A minibinder for an isochorismatase family protein

A phenylalanine marks the binding site on this isochorismatase family protein from Streptococcus iniae, touching both a strand and a helix of a 75-residue minibinder. All structures and binding effects described here are computed, and none is measured.

Target sequence: MLEINRDSALEDFNARIDLYRKKDKNIIFIQHNDLSLKNGTPEWKIDERLHLNKNDLCIQKTHANAFYKTDLLNKLIDKNTKSIEFCGAQTEYCVNATVEFAFGLGFDNFMKKGHTSTENNEFLSAQKTVEYFENNIWNNRFLKIID

Starting binder: VSSRVPPDGRLVILSISLREALRFLQRVANGESEEAVARGDRLADRYERELGPEELRRVNARYFGLYLEVQRRLR

Predicted complex (target, then binder):
């Protein structure tokens, strides 16, 4: 059985969630689904791992770009959003597609260093992929890395 | 240093699919192999077959949380 370290990405994500909650800001949680499901908007209890709650927006996507065929842009406009902080997975795929599109739409994008995850691929380790996107693709071009 | 939260900003969290999380966790628990991936697929198929959409969303969020815990440890 693997021993889970207390310095996990989950703790980092929850720290950001808790900070936005203290600022009276709800979270937007984007889940990738393989099939187009008919949305009911069911109430559901948030499990204790991620500090989500029923008042957070939960949006289903079917493609890497979280704006594509979703209500995300409309929800951001409804909330008078000017800036977006991104975190999640996978660095080079869903996160990148969504970050670049948000930039093209005119949002000011931000990310804390190390707040995306991915897996090793045939070209790069996961760590090298994260470093490549943070340092060479994203910072000061599509988003600002924040401390 | 300015605000820890960007002004007028929203936090957007992008999760991976339940299937991807389960595949990853099986490979971690049982070693890199085609069988570990297949076991992850069988678990995902079972959840999708047995649970309604609301419960699947909660289970997906739960396994994404576990994915994050394990992923950081491996780095």
């Amino acid at each position: 059985m693997l021993e889970i370290n207390r310095d996990s990405a989950l703790e980092d994500f929850n720290a950001r969630i808790d900070l936005y909650r203290k600022k009276d800001k709800n979270i937007i949680f984007i889940q990738h689904n393989d099939l187009s499901l008919k949305n009911g908007t069911p109430e559901w209890k948030i499990d204790e791992r991620l500090h989500l709650n029923k008042n957070d927006l939960c949006i289903q996507k079917t493609h890497a770009n979280a704006f594509y065929k979703t209500d995300l842009l409309n929800k951001l406009i409804d909330k008078n959003t000017k800036s977006i902080e991104f975190c999640g997975a996978q660095t080079e795929y869903c996160v990148n597609a969504t970050v670049e599109f948000a930039f093209g739409l005119g949002f000011d994008n931000f990310m804390k260093k190390g707040h995306t995850s991915t897996e090793n691929n045939e070209f790069l380790s996961a760590q090298k992929t994260v470093e490549y996107f943070e340092n060479n693709i994203w910072n000061n071009r599509f988003l600002k890395i924040i401390d | 240093v300015s605000s820890r939260v960007p002004p007028d900003g929203r936090l957007v969290i992008l999760s991976i699919s339940l299937r991807e999380a389960l595949r990853f966790l099986q490979r971690v628990a049982n070693g890199e192999s085609e069988e570990a991936v297949a076991r992850g697929d069988r678990l995902a198929d079972r959840y999708e077959r047995e649970l309604g959409p609301e419960e699947l969303r909660r289970v997906n969020a739960r396994y994404f949380g576990l994915y994050l815990e394990v992923q950081r440890r491996l780095r």

That phenylalanine is target Phe13. The binder's strand, Arg10 to Leu14, pairs with target strands around Ile28 and Glu85, while its third helix runs past target Trp44 and Leu10. Each variant is compared with the parent sequence, meaning the best design so far.

Problem: How would binding shift if the binder took on V28A?

Solution: It would probably not shift, and the parent stays. In the binder's first helix, Val28 rests against target Leu2. Alanine gives up that contact, which suggests it contributes little.

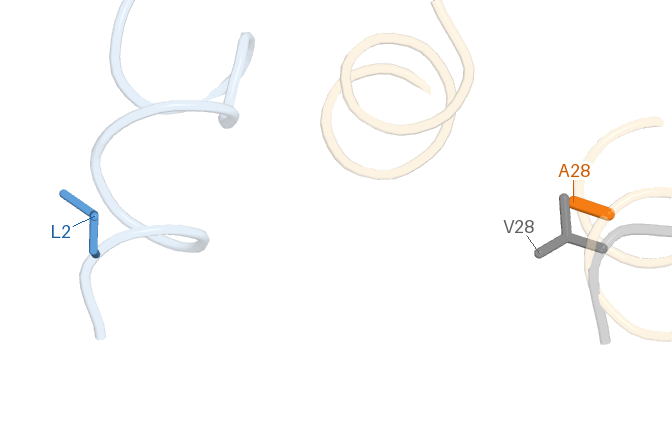
V28A beside target Leu2, with the old side chain gray, the new one orange and the target blue. In every panel, a dashed line is a polar contact in that particular model; the description keeps to bonds found in a majority of the models.

Problem: Does the S15F variant hold onto the target as well as before?

Solution: No, it is predicted to hold far less well. Binder Ser15, just past the strand, touches target Phe29 and hydrogen-bonds to the Ile30 backbone. The variant has no reliable pose, but a phenyl ring plausibly crowds this spot.

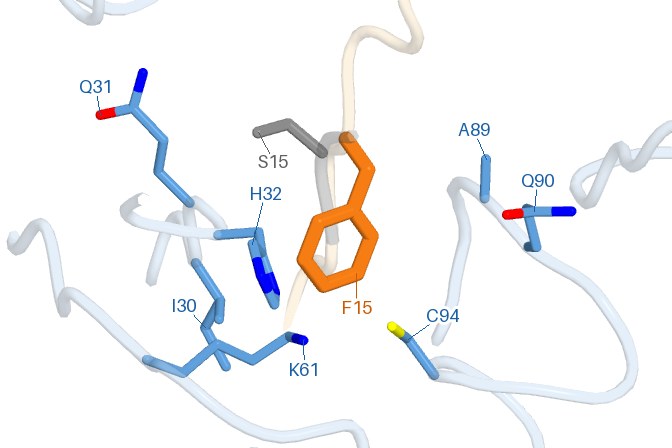
S15F near target Ile30, His32 and Lys61.

Problem: Is binding stronger or weaker with L11M/I13Y?

Solution: Weaker, by prediction. On the binder strand, Leu11 lies against target Ile17, Tyr20 and Ile27, and Ile13 against target Phe13 and Phe29. Reshaping these side chains may spoil a close hydrophobic fit, though no dependable pose emerges and neither substitution is tested alone.

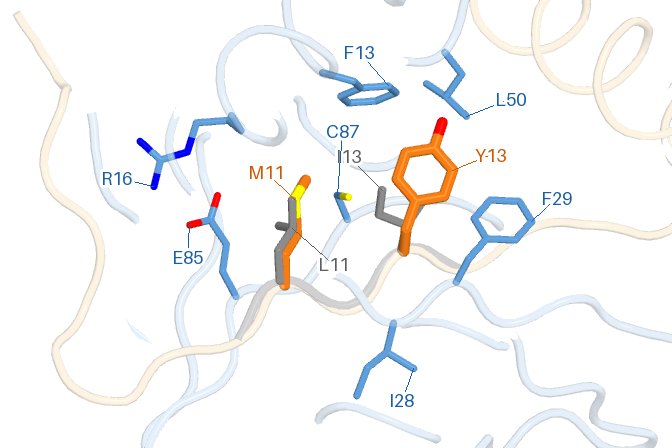
L11M/I13Y among target Phe13, Arg16 and Phe29.

Problem: Evaluate I13R/F24M against the parent sequence.

Solution: It probably underperforms by a wide margin. Arginine brings charge to the nonpolar surroundings of binder Ile13, whereas Phe24, in the binder's first helix, only grazes target Glu119. I13R is the likelier cause, but the variant cannot be placed reliably enough to tell.

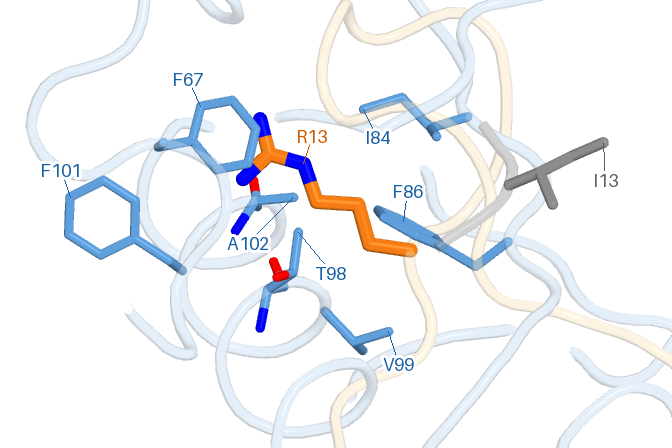
I13R, with the variant laid onto the parent's pose, near target Phe67, Phe86 and Val99.

Problem: Is the L14D variant worse at binding than the parent sequence?

Solution: Yes, it is predicted to be worse. Leu14 ends the binder strand and contacts target Ile30 and Val95. Aspartate presumably sacrifices that hydrophobic packing, although its own placement is uncertain.

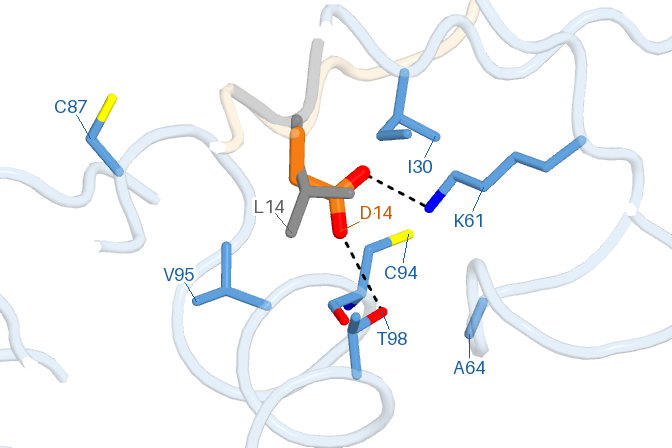
L14D near target Ile30, Lys61 and Val95.

Problem: Would you keep the F24R/E69Y variant or drop it?

Solution: Drop it; predicted binding suffers. Binder Phe24 hardly meets the target, but Glu69, in the third helix, touches target Ile4 and Leu10 and forms a salt bridge with Arg49. Tyrosine cannot supply that charge, though with paired substitutions and no trustworthy pose the cause stays open.

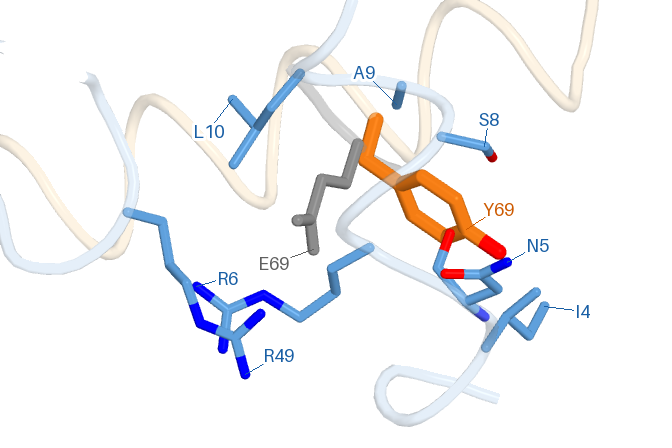
E69Y near target Ile4, Leu10 and Arg49.

Problem: How would binding shift with L11S/V12I?

Solution: It would likely weaken sharply, and the variant finds no convincing pose. Serine removes most of the nonpolar bulk of binder Leu11, while isoleucine enlarges Val12 where it meets target Ile28, Ile84 and Phe86. Either could unseat the strand.

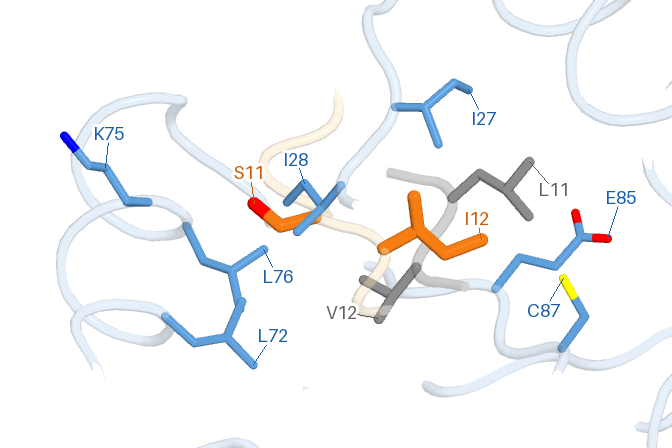
L11S/V12I, overlaid on the parent's pose, with target Ile27, Ile28 and Leu76.

Problem: Does the S17L variant hold on as well as its parent?

Solution: No, it is expected to hold less well. Binder Ser17 sits in a loop and only brushes target His32, and the variant's pose is uncertain. The contacts do not explain this loss.

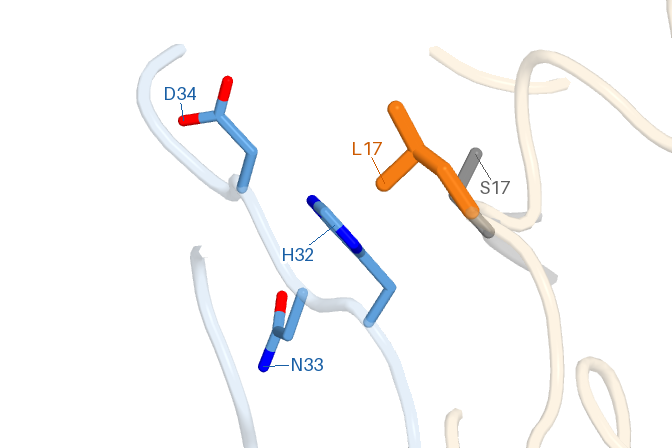
S17L beside target His32, Asn33 and Asp34.

Problem: Pick the word for binding by V12H/I13Y: stronger or weaker?

Solution: Weaker, and by a large predicted margin. Binder Val12 and Ile13 fill hydrophobic spaces on opposite faces of the strand, against target Phe86 and Phe29 respectively. Larger, more polar rings probably fit poorly, though there is no reliable pose to inspect.

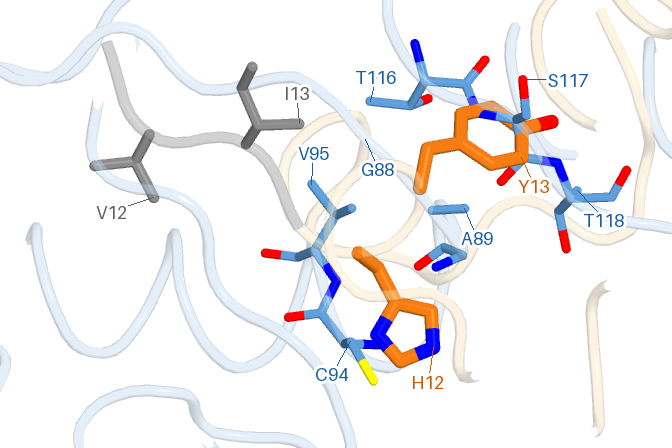
V12H/I13Y, overlaid on the parent's pose, with target Ala89, Val95 and Ser117.

Problem: Evaluate how R4T/Y63F compares with the parent sequence.

Solution: It probably matches the parent, which is retained. Binder loop residue 4 bonds to target Arg16 through its backbone, as threonine also can, and neither ring at helix position 63 makes a lasting target contact. Binder Arg72 loses a hydrogen bond to target Gly114 at no evident cost.

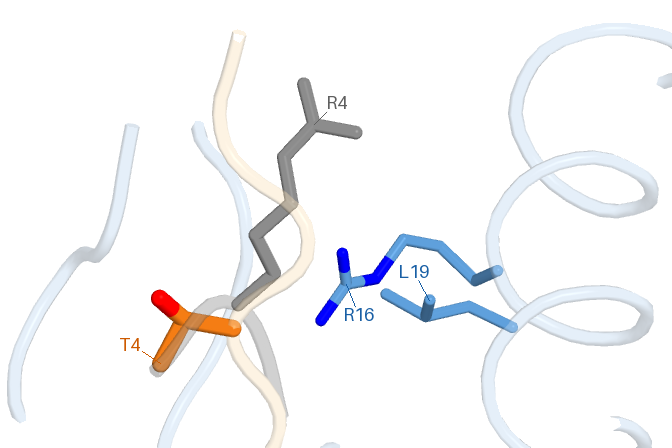
R4T beside target Arg16 and Leu19.

Problem: Is the L66E variant worse at binding than its parent?

Solution: No, it is predicted to be far better, and it becomes the parent sequence. Leu66, in the binder's third helix, leans on target Arg49. Glutamate turns that contact into a salt bridge, and this charge pairing likely drives the gain. Binder Glu48 also reaches target Leu35, and binder Glu69 hydrogen-bonds to target Ser8.

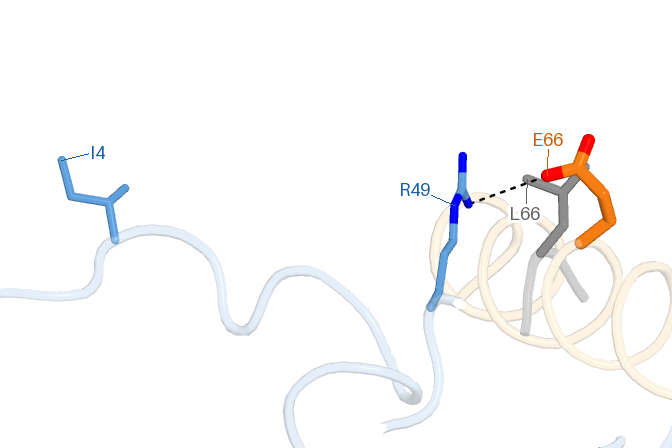
L66E beside target Ile4 and Arg49.

Problem: With Glu66 in the binder, would you keep or drop L14D?

Solution: Drop it; modelled binding suffers badly. Binder Asp14 preserves the backbone bonds to target Cys87 and Ala89, adding a salt bridge to target Lys61 and a hydrogen bond to Thr98. In this parent, these apparently fail to repay the lost packing against target Ile30 and Val95.

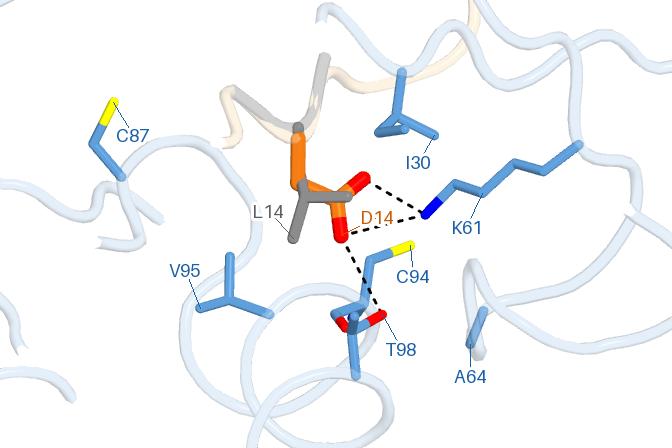
L14D among target Lys61, Val95 and Thr98.

Problem: How would binding shift if the binder took on S2T/F64M?

Solution: It would likely weaken greatly. Phe64, in the binder's third helix, nestles among target Phe13, Phe29 and Leu50, but methionine contacts target Gly88 instead. Binder loop residue 2 also loses its hydrogen bond to the target Asp147 backbone. Lost aromatic packing is a plausible cause, though it is not isolated.

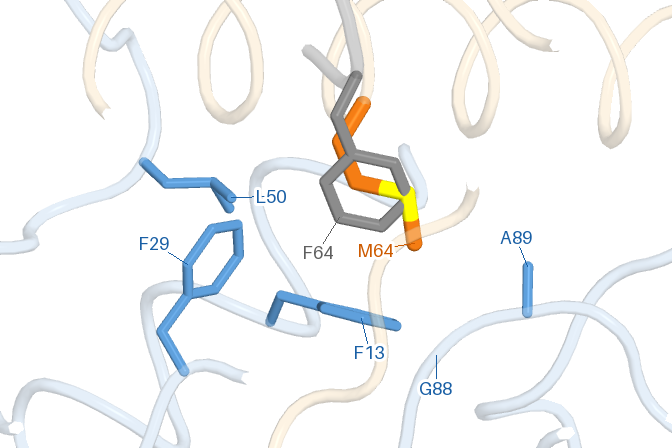
F64M among target Phe13, Phe29, Leu50 and Gly88.

Problem: Does the L11N/S15H variant still hold onto the target as well?

Solution: No, its computed hold is far weaker, with no settled pose. Asparagine puts a polar group in the largely hydrophobic seat of binder Leu11, and histidine adds bulk at Ser15. Both echo earlier losses at these positions, and either may be responsible.

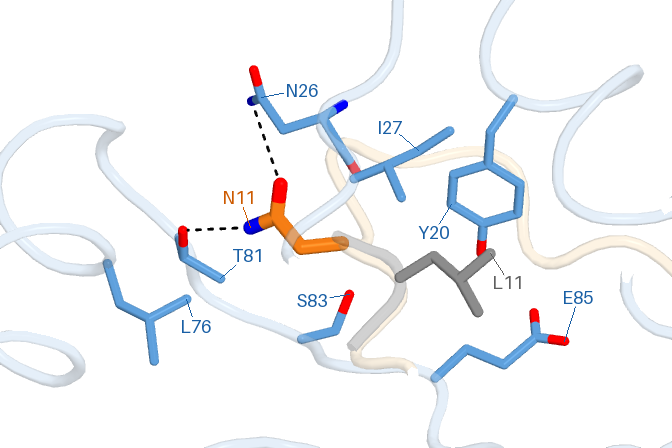
L11N near target Tyr20, Ile27 and Glu85.

Problem: Stronger or weaker: which describes binding by G65A/R73K?

Solution: Stronger, by prediction, and both third-helix substitutions enter the parent sequence. Binder Arg73 has no stable partner, whereas Lys73 forms a salt bridge with target Asp12 and a backbone bond with Asp7. Binder Ala65 only skims target Leu10, Arg49 and Leu50, but may steady the helix better than glycine. The credit cannot be divided.

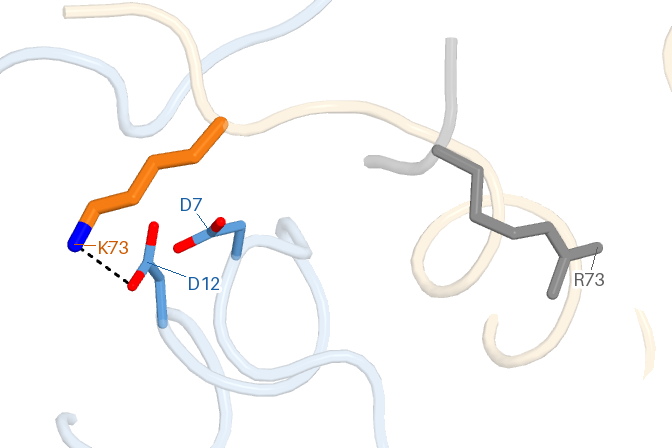
R73K, with the parent laid onto the variant's pose, beside target Asp7 and Asp12.

Problem: Evaluate V12F/E66Q against the parent sequence.

Solution: It probably underperforms. Binder Phe12 keeps valine's contacts and extends to target Ile30, Leu72 and Leu76, while neutral Gln66 forfeits the salt bridge to target Arg49. The missing charge may outweigh the added packing, or the ring may itself strain the fit.

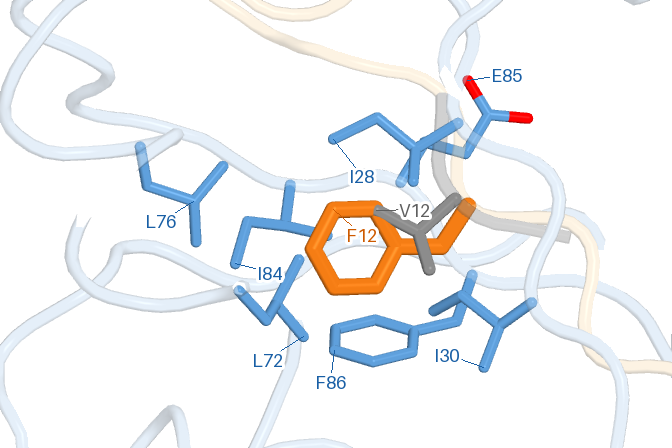
V12F among target Ile28, Leu72, Leu76 and Phe86.

Problem: Is the R62P/E69I variant worse at binding than its parent?

Solution: Yes, it is predicted to be far worse. Binder Arg62 scarcely reaches target Asp47, while Pro62 makes a backbone bond to target Arg49. Binder Ile69 keeps contact with target Leu10 and adds Arg6, Ala9 and Arg49. However, neighboring binder residues 64, 67 and 68 lose contacts, so proline may be distorting the third helix, though E69I could contribute.

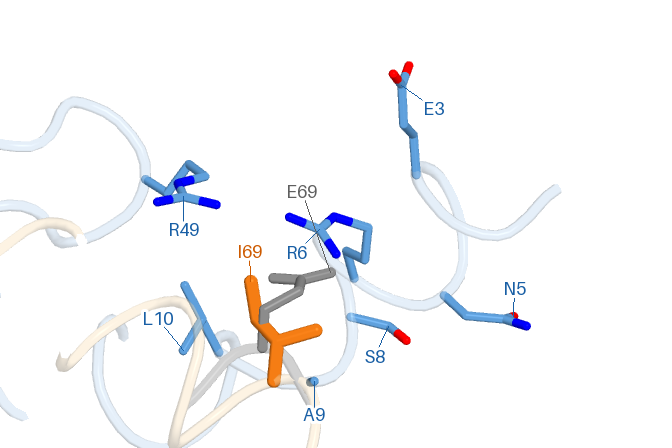
E69I near target Arg6, Ala9, Leu10 and Arg49.

Problem: Would you keep the L14D/Q71A variant or drop it?

Solution: Keep it; predicted binding improves. Binder Asp14 again trades leucine's packing for bonds to target Lys61 and Thr98, now also touching Cys94. In the third helix, Ala71 gives up glutamine's packing against target Ser117 and a backbone bond to Ala9. Elsewhere, binder Ser15 bonds to target Lys61, and binder Arg19 pairs with target Asp34. Since L14D alone fares poorly in earlier parents, its effect may depend on Q71A or G65A/R73K, or Q71A may supply the gain itself.

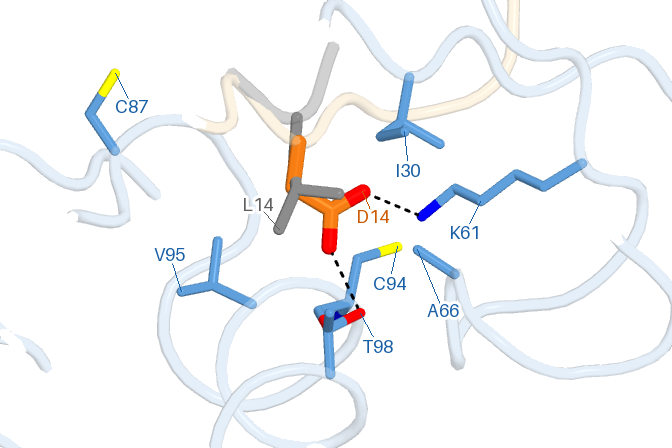
L14D among target Lys61, Cys94 and Thr98.

The best design overall carries L14D/G65A/L66E/Q71A/R73K and is predicted to bind far better than the start, with a confidently modelled interface.

Its sequence: VSSRVPPDGRLVIDSISLREALRFLQRVANGESEEAVARGDRLADRYERELGPEELRRVNARYFAEYLEVARKLR

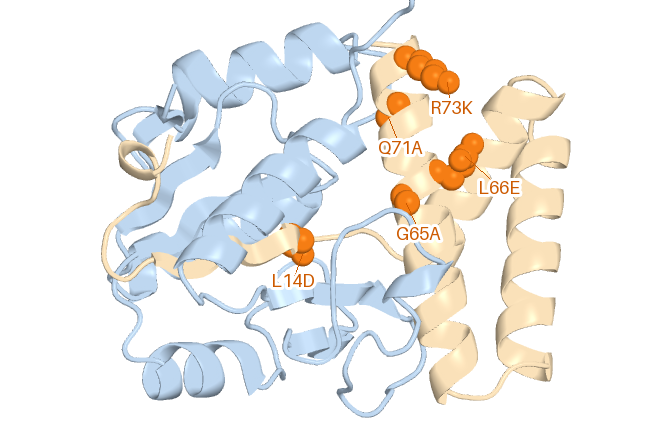
The whole final complex, with the target pale blue, the binder pale orange and side chains that differ from the start as orange spheres.

The predictions favor a binder strand that pairs with target strands on both sides and carries aliphatic side chains of moderate size: Leu11, Val12 and Ile13. Just beyond it, they prefer serine at binder positions 15 and 17. Position 14 depends on context, with leucine preferred in the single substitutions and aspartate, facing target Lys61, succeeding only alongside the later helix changes.

On the third helix, the clearest preference is for Glu66 opposite target Arg49. Paired substitutions give less direct support for aromatic Phe64 against target Phe29 and Leu50, and for binder Ala65, Glu69, Ala71 and Lys73, although the lysine's salt bridge does not persist in the final model. Binder positions 4, 28 and 63 tolerate the changes tried. The predictions argue against polar or oversized side chains at positions 11 to 13, bulk in the following loop, proline within the third helix, and losing the negative charge at position 66.